Minibinder design against FlgN from Pirellulaceae

The binder covers a helical surface of FlgN from Pirellulaceae, where hydrophobic patches lie among glutamines and charged side chains. The starting design has 79 residues in three helices, and the second helix makes most of the contacts.

Target sequence: MATIAELEQTIDTRHQQLTVLLELTTQQEATIEQGHMNELMRILGVKQRLIEEFVSLSDQFKRDFDSFATRPSFSDVYRERNEACNSMHQELLAREAKCQETLTTSRDEIGEQLVRGDGARRAAAGYGGSTKPRPQGGGLDLSSDA

Starting binder: DLEELKKLVKEAKEILKEKEKASGSSDEEPLMFYINTGKVISYIEIFLAFMKSSKNEKKKEEFKEATEEGKEIIKKLLK

Predicted complex (target, then binder):
């Protein structure tokens, strides 16, 4: 059985894990927008490992929190920090689902645009109706800047 | 080799759907794990579409190297 101090430490750990996951999710959203596929896999791999760590603590944390949260000695600061964790978790879920939907619904189009290389045009009318290789334009890019 | 990867992806998608269903709405933290795995699967599907059409061998190799991490992630799902 955890002590109240151990529970508070776990809340701090979870808060930090969620903070890093939100930062990585912001990077993930940008890499999807930019089509930087090598960077996207790196981000997905780091997120997978951090989510595994977060999830591995979840069952024990929930049991410990339920045991201590009704006690008068449990800090209001840490109740609020746990509520912040819950809000961060819900934000993550919403943003992750949106990213997954983007990747799922656009996967064949993204793949074909990557094959065209520089020729992955934005679907914008008014480009004169011809596709040109672009060193300066937008589009999906498989080449790694790394 | 691409045929093996296609089969792996198909199996992973079926298992992921079952695990998401079994988790239900009360298991929100495991849901983060499954959503991220789903994105890895989608990445590999983009790779497969690229490999099907591309003639750029250098880009094929670079994408293949990046895809290997994703392949290992979904293999863990299947065990």
């Amino acid at each position: 059985m955890a002590t109240i101090a151990e529970l508070e430490q776990t809340i701090d750990t979870r808060h930090q894990q969620l903070t890093v996951l939100l930062e990585l999710t912001t990077q993930q959203e940008a890499t999807i927008e930019q089509g930087h596929m090598n960077e996207l896999m790196r981000i997905l791999g780091v997120k997978q490992r951090l989510i595994e760590e977060f999830v591995s603590l979840s069952d024990q944390f929930k049991r410990d929190f339920d045991s201590f949260a009704t006690r008068p000695s449990f800090s209001d600061v840490y109740r609020e920090r746990n509520e912040a964790c819950n809000s961060m978790h819900q934000e993550l879920l919403a943003r992750e689902a949106k990213c997954q939907e983007t990747l799922t619904t656009s996967r064949d189009e993204i793949g074909e645009q990557l094959v065209r290389g520089d020729g992955a045009r934005r679907a914008a009318a008014g480009y004169g109706g011809s596709t040109k290789p672009r060193p300066q334009g937008g589009g999906l890019d498989l080449s790694s800047d790394a | 080799d691409l045929e093996e990867l296609k089969k792996l992806v198909k199996e992973a998608k079926e298992i992921l759907k079952e695990k998401e269903k079994a988790s239900g709405s009360s298991d929100e933290e495991p849901l983060m794990f499954y959503i991220n795995t789903g994105k890895v699967i989608s990445y590999i599907e983009i790779f497969l579409a690229f490999m099907k059409s591309s003639k750029n061998e250098k880009k094929k190799e670079e994408f293949k190297e990046a895809t290997e991490e994703g392949k290992e992630i979904i293999k863990k799902l299947l065990k």

Nothing here is measured: the structures are computed, and the effect of each change is inferred from how the modelled interface is rated. Each variant is compared with the parent sequence, the best design up to that point. Substitutions are always in the binder, and FlgN residues are marked as the target's.

1. N36D changes an asparagine that hydrogen-bonds to target Q48 and the L44 backbone, while E62N changes a residue grazing target N38. The pair is predicted to destabilize the complex severely, and the binder can no longer be placed reliably. Aspartate cannot donate hydrogen bonds as asparagine does, which may contribute.

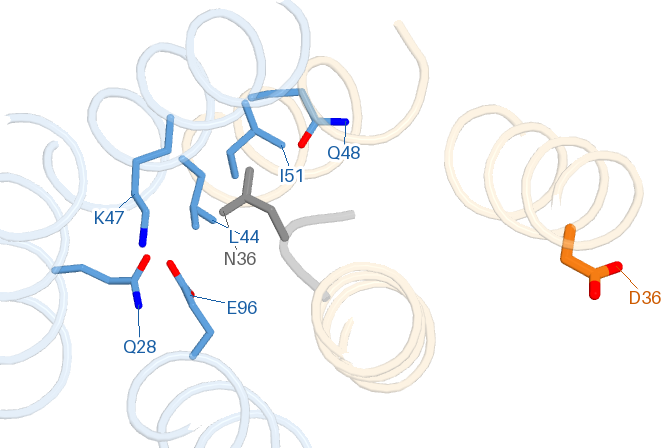
N36D laid onto the parent's pose near target L44, K47 and Q48, with the old side chain gray, the new one orange and target residues blue. Only one of the repeated predictions is pictured each time, with dashes for its possible hydrogen bonds; only those that persist from model to model count as bonds in the text.

2. E28P replaces a hydrogen-bond partner of target Q90, and M32L alters the side chain lying against target I51, F54, H89, L92 and L93. This variant is predicted to stabilize the complex and becomes the parent sequence. L32 keeps those contacts, P28 only brushes the target, and binder D27 gains a salt bridge to target K62. Proline may steady the start of helix 2, and leucine may fill the hydrophobic patch with less flexibility, but their effects cannot be separated.

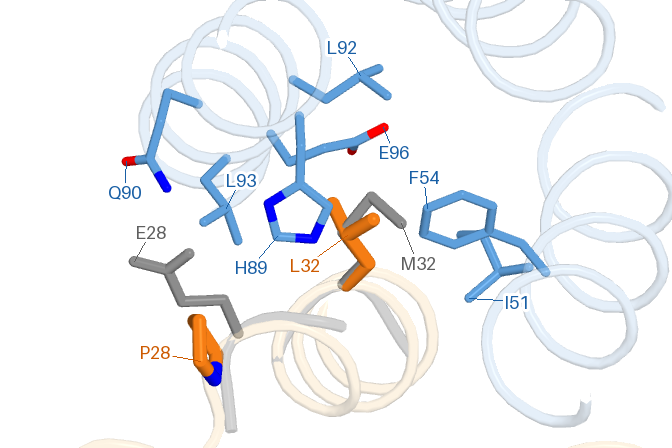
M32L and E28P beside target I51, F54, H89, Q90 and L93.

3. K13R, L31Q and I35Y change, respectively, a residue without lasting contact, one skimming target L93, and one resting on target E96 and Q100. Together they are predicted to destabilize the complex. Y35 additionally reaches target L93 and A97, and Q31 meets L93, but R13 sits near target R107. Repulsion between the arginines could outweigh the added packing.

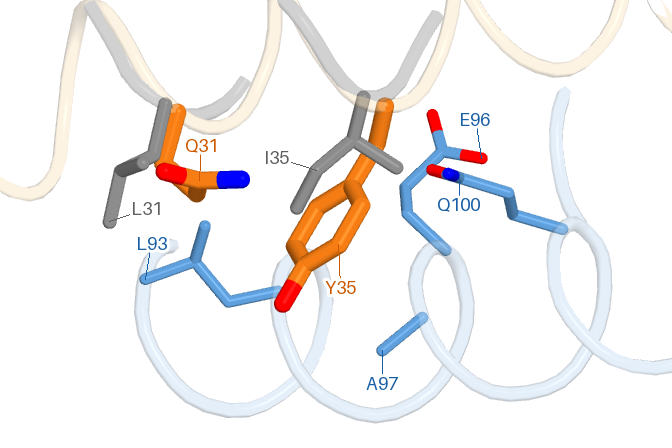
I35Y and L31Q with target L93, E96, A97 and Q100.

4. I35L, K39R and E45M alter the contact with target E96 and Q100, a lysine that lies among target L44, C99 and L103 and pairs with E96, and a salt bridge to target R107. A large destabilization is predicted. The binder adopts another pose, with L35 against target I51, R39 bonded to Q48 and M45 against M37. Both salt bridges are gone, and they may have helped position the helix.

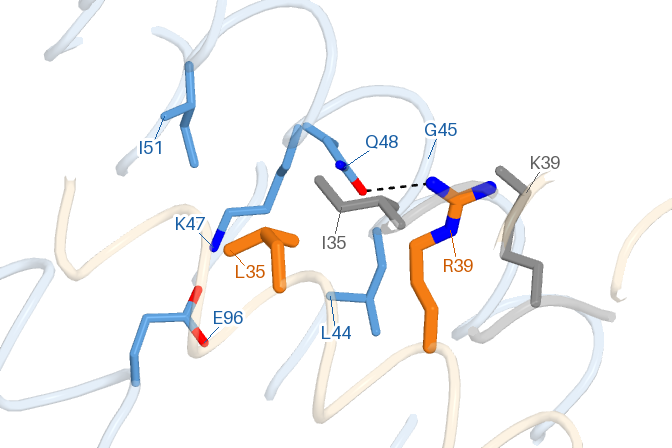
K39R and I35L near target L44, Q48 and I51, with the old binder laid onto the new pose.

5. K39N shortens the lysine paired with target E96, and E65P changes a helix 3 residue clear of the target. The variant is predicted to destabilize the complex. N39 trades the salt bridge for hydrogen bonds to target Q28 and E96. Proline inside a helix removes a backbone hydrogen bond, so the cost may lie there.

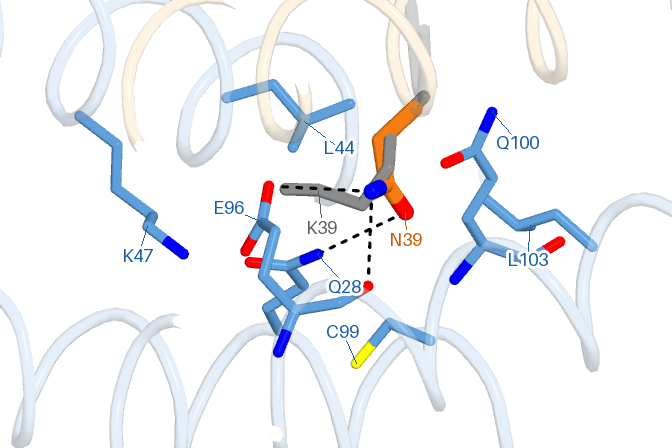
K39N among target Q28, L44, E96 and Q100.

6. S42I replaces a serine hydrogen-bonded to target T104, and Y43L replaces a tyrosine that covers target M37, L40 and M41 and bonds to the M37 backbone. Predicted stability is essentially unchanged, so the parent sequence stays. I42 meets target L103, T104 and R107, while L43 keeps the tyrosine's hydrophobic partners. Extra packing plausibly offsets the two lost hydrogen bonds.

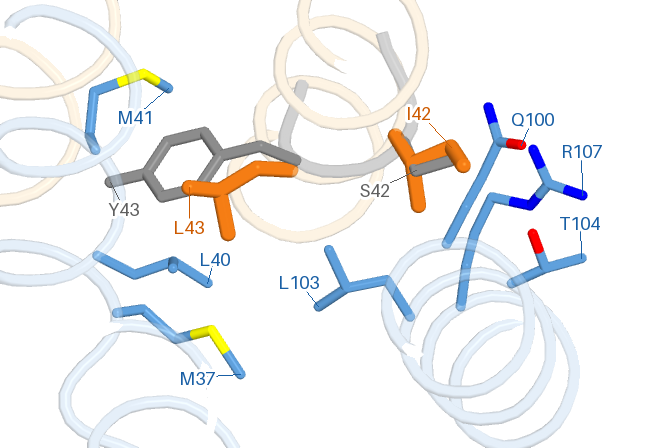
Y43L and S42I against target M37, L40, M41, L103 and T104.

7. L32M restores methionine at the patch around target F54, alongside L2I and K75E, both away from the interface. The combination is predicted to destabilize the complex. M32 touches the same residues as leucine, though binder S42 loses its bond to target T104. The result fits a preference for leucine without isolating it.

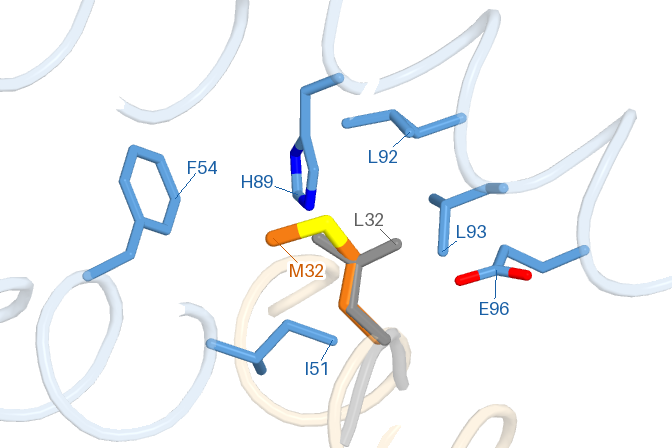
L32M beside target I51, F54, L92 and L93.

8. K39N again removes the lysine paired with target E96, now with E72R at a position lacking steady contact. Here the complex is predicted to be greatly destabilized. N39 hydrogen-bonds to target E96 but no longer reaches Q28 or C99, and R72 lies near target R49. Reduced packing and like charges may both contribute.

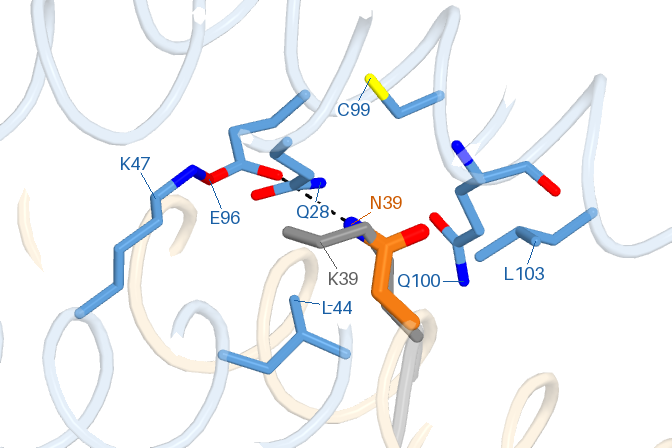
K39N near target L44, E96, Q100 and L103.

9. L32M, N36E and K76N change the leucine against target F54, the asparagine bonded to target L44 and Q48, and a lysine paired with target E52. Destabilization is predicted. M32 keeps its neighbours and N76 loses contact. E36 pairs with target K47, but approaches the acidic E96 and gives up both hydrogen bonds, again suggesting that a neutral amide suits this position.

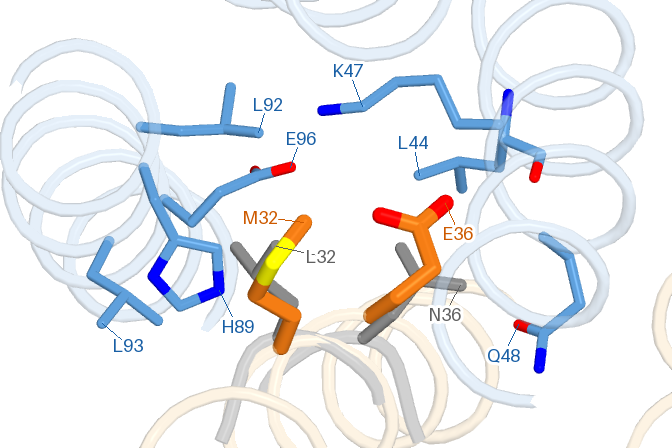
L32M and N36E with target L44, K47, Q48, L93 and E96.

10. E57P and E72R replace two helix 3 glutamates, neither in steady contact with FlgN. They are predicted to destabilize the complex markedly. The new residues also stay clear of the target, so contacts offer little explanation. Proline may disturb the binder's own fold.

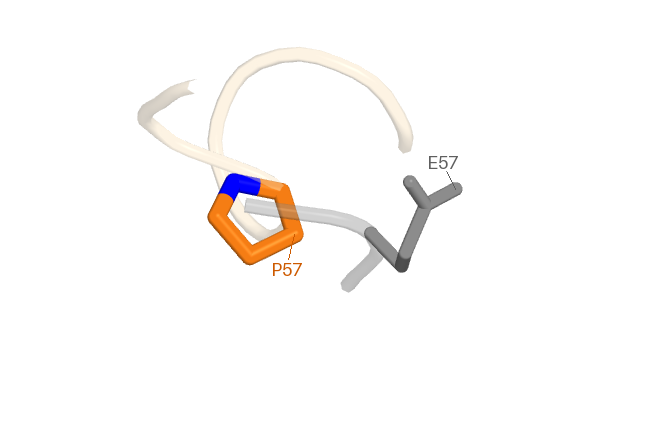
E57P, with no target residue close enough to be drawn.

11. E20V, V40Y and I73M alter a residue grazing target Q100, a valine against target M41 and L44, and an isoleucine against target Q48. The predicted result is a much less stable complex. In a different pose, V20 meets target L93, Y40 only skims Q48, and M73 loses contact. Tyrosine may be too large for the valine's space.

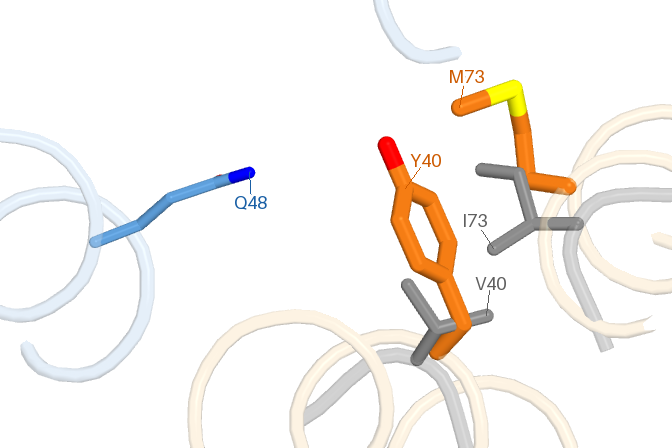
V40Y and I73M near target Q48, with the old binder laid onto the new pose.

12. Y43A removes the ring covering target M37, L40 and M41. It comes with S54N, at the fringe near target V115, and A66I, facing target N38 and M41. This set is predicted to destabilize the complex. The pose shifts, A43 hardly reaches its patch, N54 loses contact and I66 keeps alanine's partners. Unlike leucine, alanine probably leaves the patch underfilled.

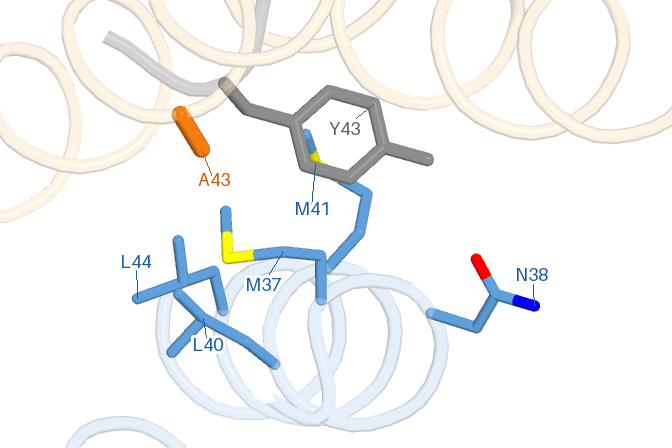
Y43A beside target M37, L40 and M41.

13. D27Q and E69L remove acids paired with target K62 and R49, while V40M lengthens the side chain against target M41 and L44. The complex is predicted to lose stability. M40 adds contact with target Q48, but both salt bridges disappear. Binder E29 takes over the pairing with target K62, apparently without making up the loss.

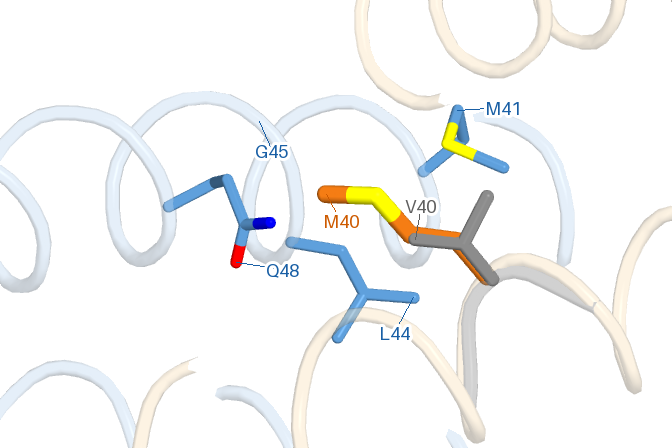
V40M with target M41, L44 and Q48.

14. P28H, K39Y and I46D replace the proline skimming target H89, the lysine paired with target E96, and an isoleucine against target M37, R107 and I110. Strong destabilization is predicted. In a shifted pose, H28 remains peripheral and Y39 keeps much of the lysine's packing. D46 pairs with target R107 but abandons M37 and I110, suggesting that charge poorly replaces hydrophobic contact here.

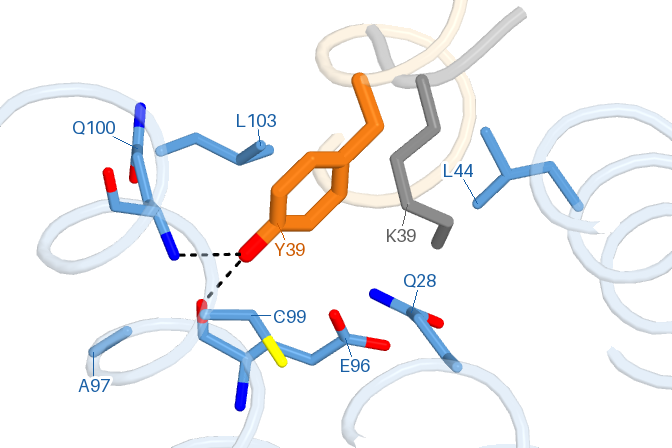
K39Y among target L44, E96, C99 and L103.

15. E20S changes a residue grazing target Q100, while D27E and E45D respectively lengthen and shorten the acids paired with target K62 and R107. The variant is predicted to destabilize the complex sharply. No reliable pose emerges, so the cause is uncertain, although those salt bridges may depend on side-chain reach.

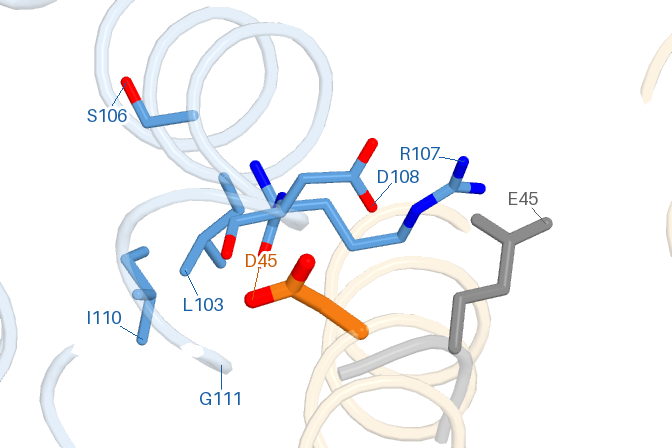
E45D laid onto the parent's pose near target L103, R107 and I110.

16. S42I and Y43L again replace the residues bonded to target T104 and M37, this time with E72R, which has no steady partner. The three are predicted to stabilize the complex and are carried forward as the new parent sequence. I42 lies against target L103 and R107, L43 covers M37, L40 and M41, and binder F47 and F50 gain contact with target M37. Only E72R distinguishes this from variant 6, so it makes the difference here, yet R72 has no lasting contact to explain why. Its presence in variants 8 and 10 suggests that the benefit depends on context.

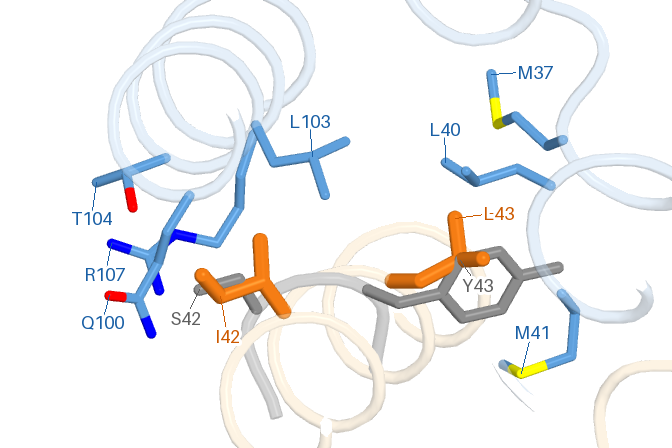
Y43L and S42I with target M37, M41, L103 and R107.

17. P30L, K39N and F47I change a proline brushing target V55, the lysine paired with target E96, and a ring against target M37. Predicted stability stays about level, and the parent sequence is retained. L30 rests against target V55, N39 hydrogen-bonds to E96 and Q100, and I47 loses contact. Asparagine at 39 thus appears tolerable in this setting, perhaps offset by L30.

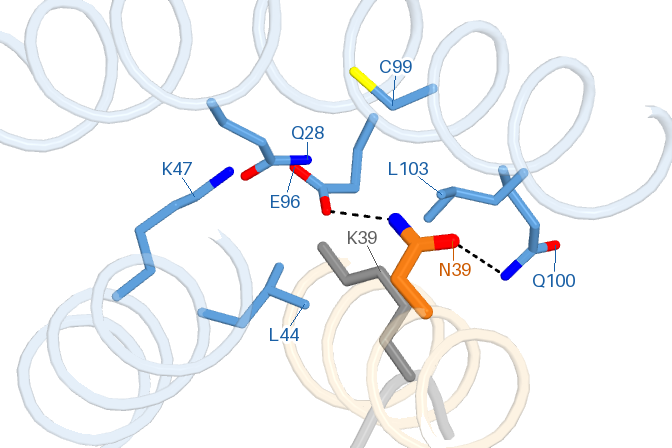
K39N near target L44, E96 and Q100.

18. P28E, I42F and F63R replace residues lying against target H89, against L103 and R107, and against M37 and N38, respectively. They are predicted to destabilize the complex heavily, leaving no dependable pose. Crowding by F42 or a charge beside target M37 could be responsible.

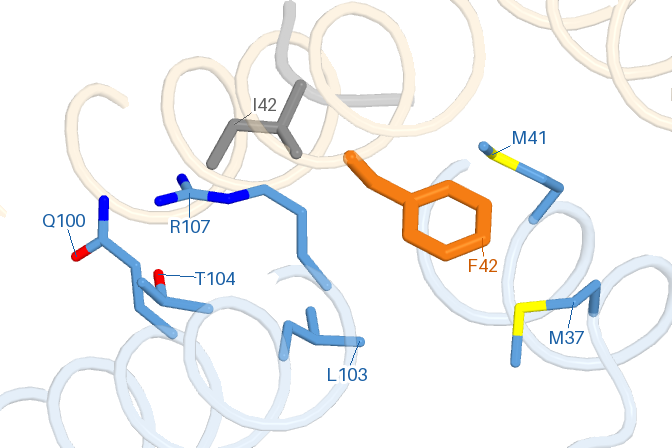
I42F with target Q100, L103, T104 and R107.

19. P28K changes the proline against target H89, E29D shortens an acid bonded to target R14 and S58, and A49I enlarges a residue skimming target L114. A far less stable complex is predicted. The binder sits differently, with K28 out of contact, D29 bonded to target H89 and I49 against I110. Aspartate may be too short to hold target R14.

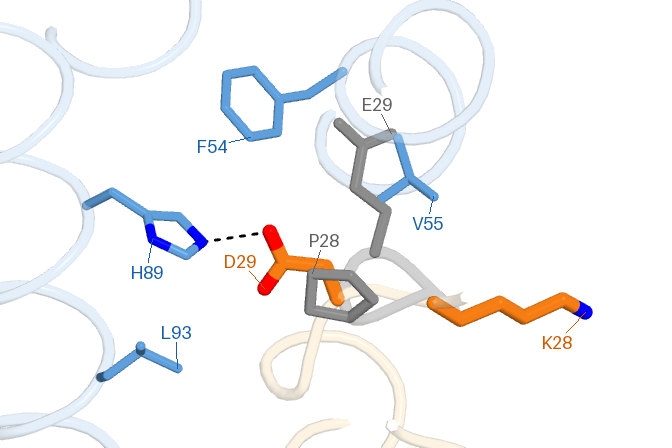
E29D and P28K near target F54, V55 and H89, with the old binder laid onto the new pose.

The best design overall is variant 16, which carries E28P, M32L, S42I, Y43L and E72R and has a confidently modelled interface.

Final binder: DLEELKKLVKEAKEILKEKEKASGSSDPEPLLFYINTGKVIILIEIFLAFMKSSKNEKKKEEFKEATEEGKRIIKKLLK

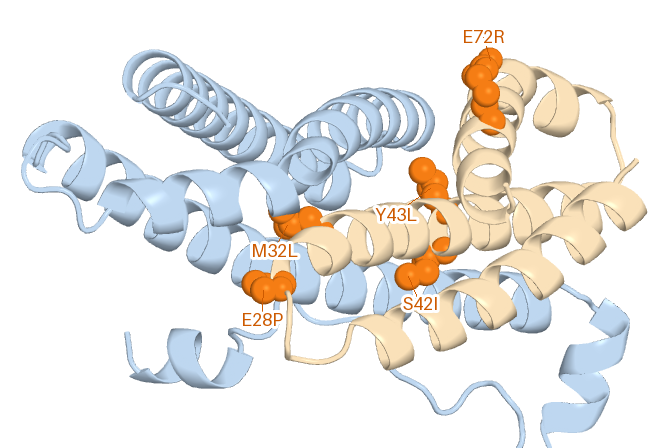
The final complex, with the target pale blue, the binder pale orange and side chains that differ from the start as orange spheres.

The predictions favor a binder whose second helix presents medium-sized hydrophobic side chains to FlgN: L32 for target I51, F54, L92 and L93; V40 and L43 for the patch around target M41; and I42 and I46 for target L103 and I110. Proline is favored at 28, where that helix begins. Polar positions call for a neutral amide at 36, facing target Q48, and acids at 27, 29, 45 and 69 for target K62, R14, R107 and R49. Lysine at 39 both packs and pairs with target E96, though asparagine can be tolerated.

The predictions argue against acids at 36 or 46, shortened acids at 29 or 45, aromatic rings at 40 or 42, alanine at 43, and proline in helix 3. Because these substitutions all occur in combinations, each individual preference remains an inference.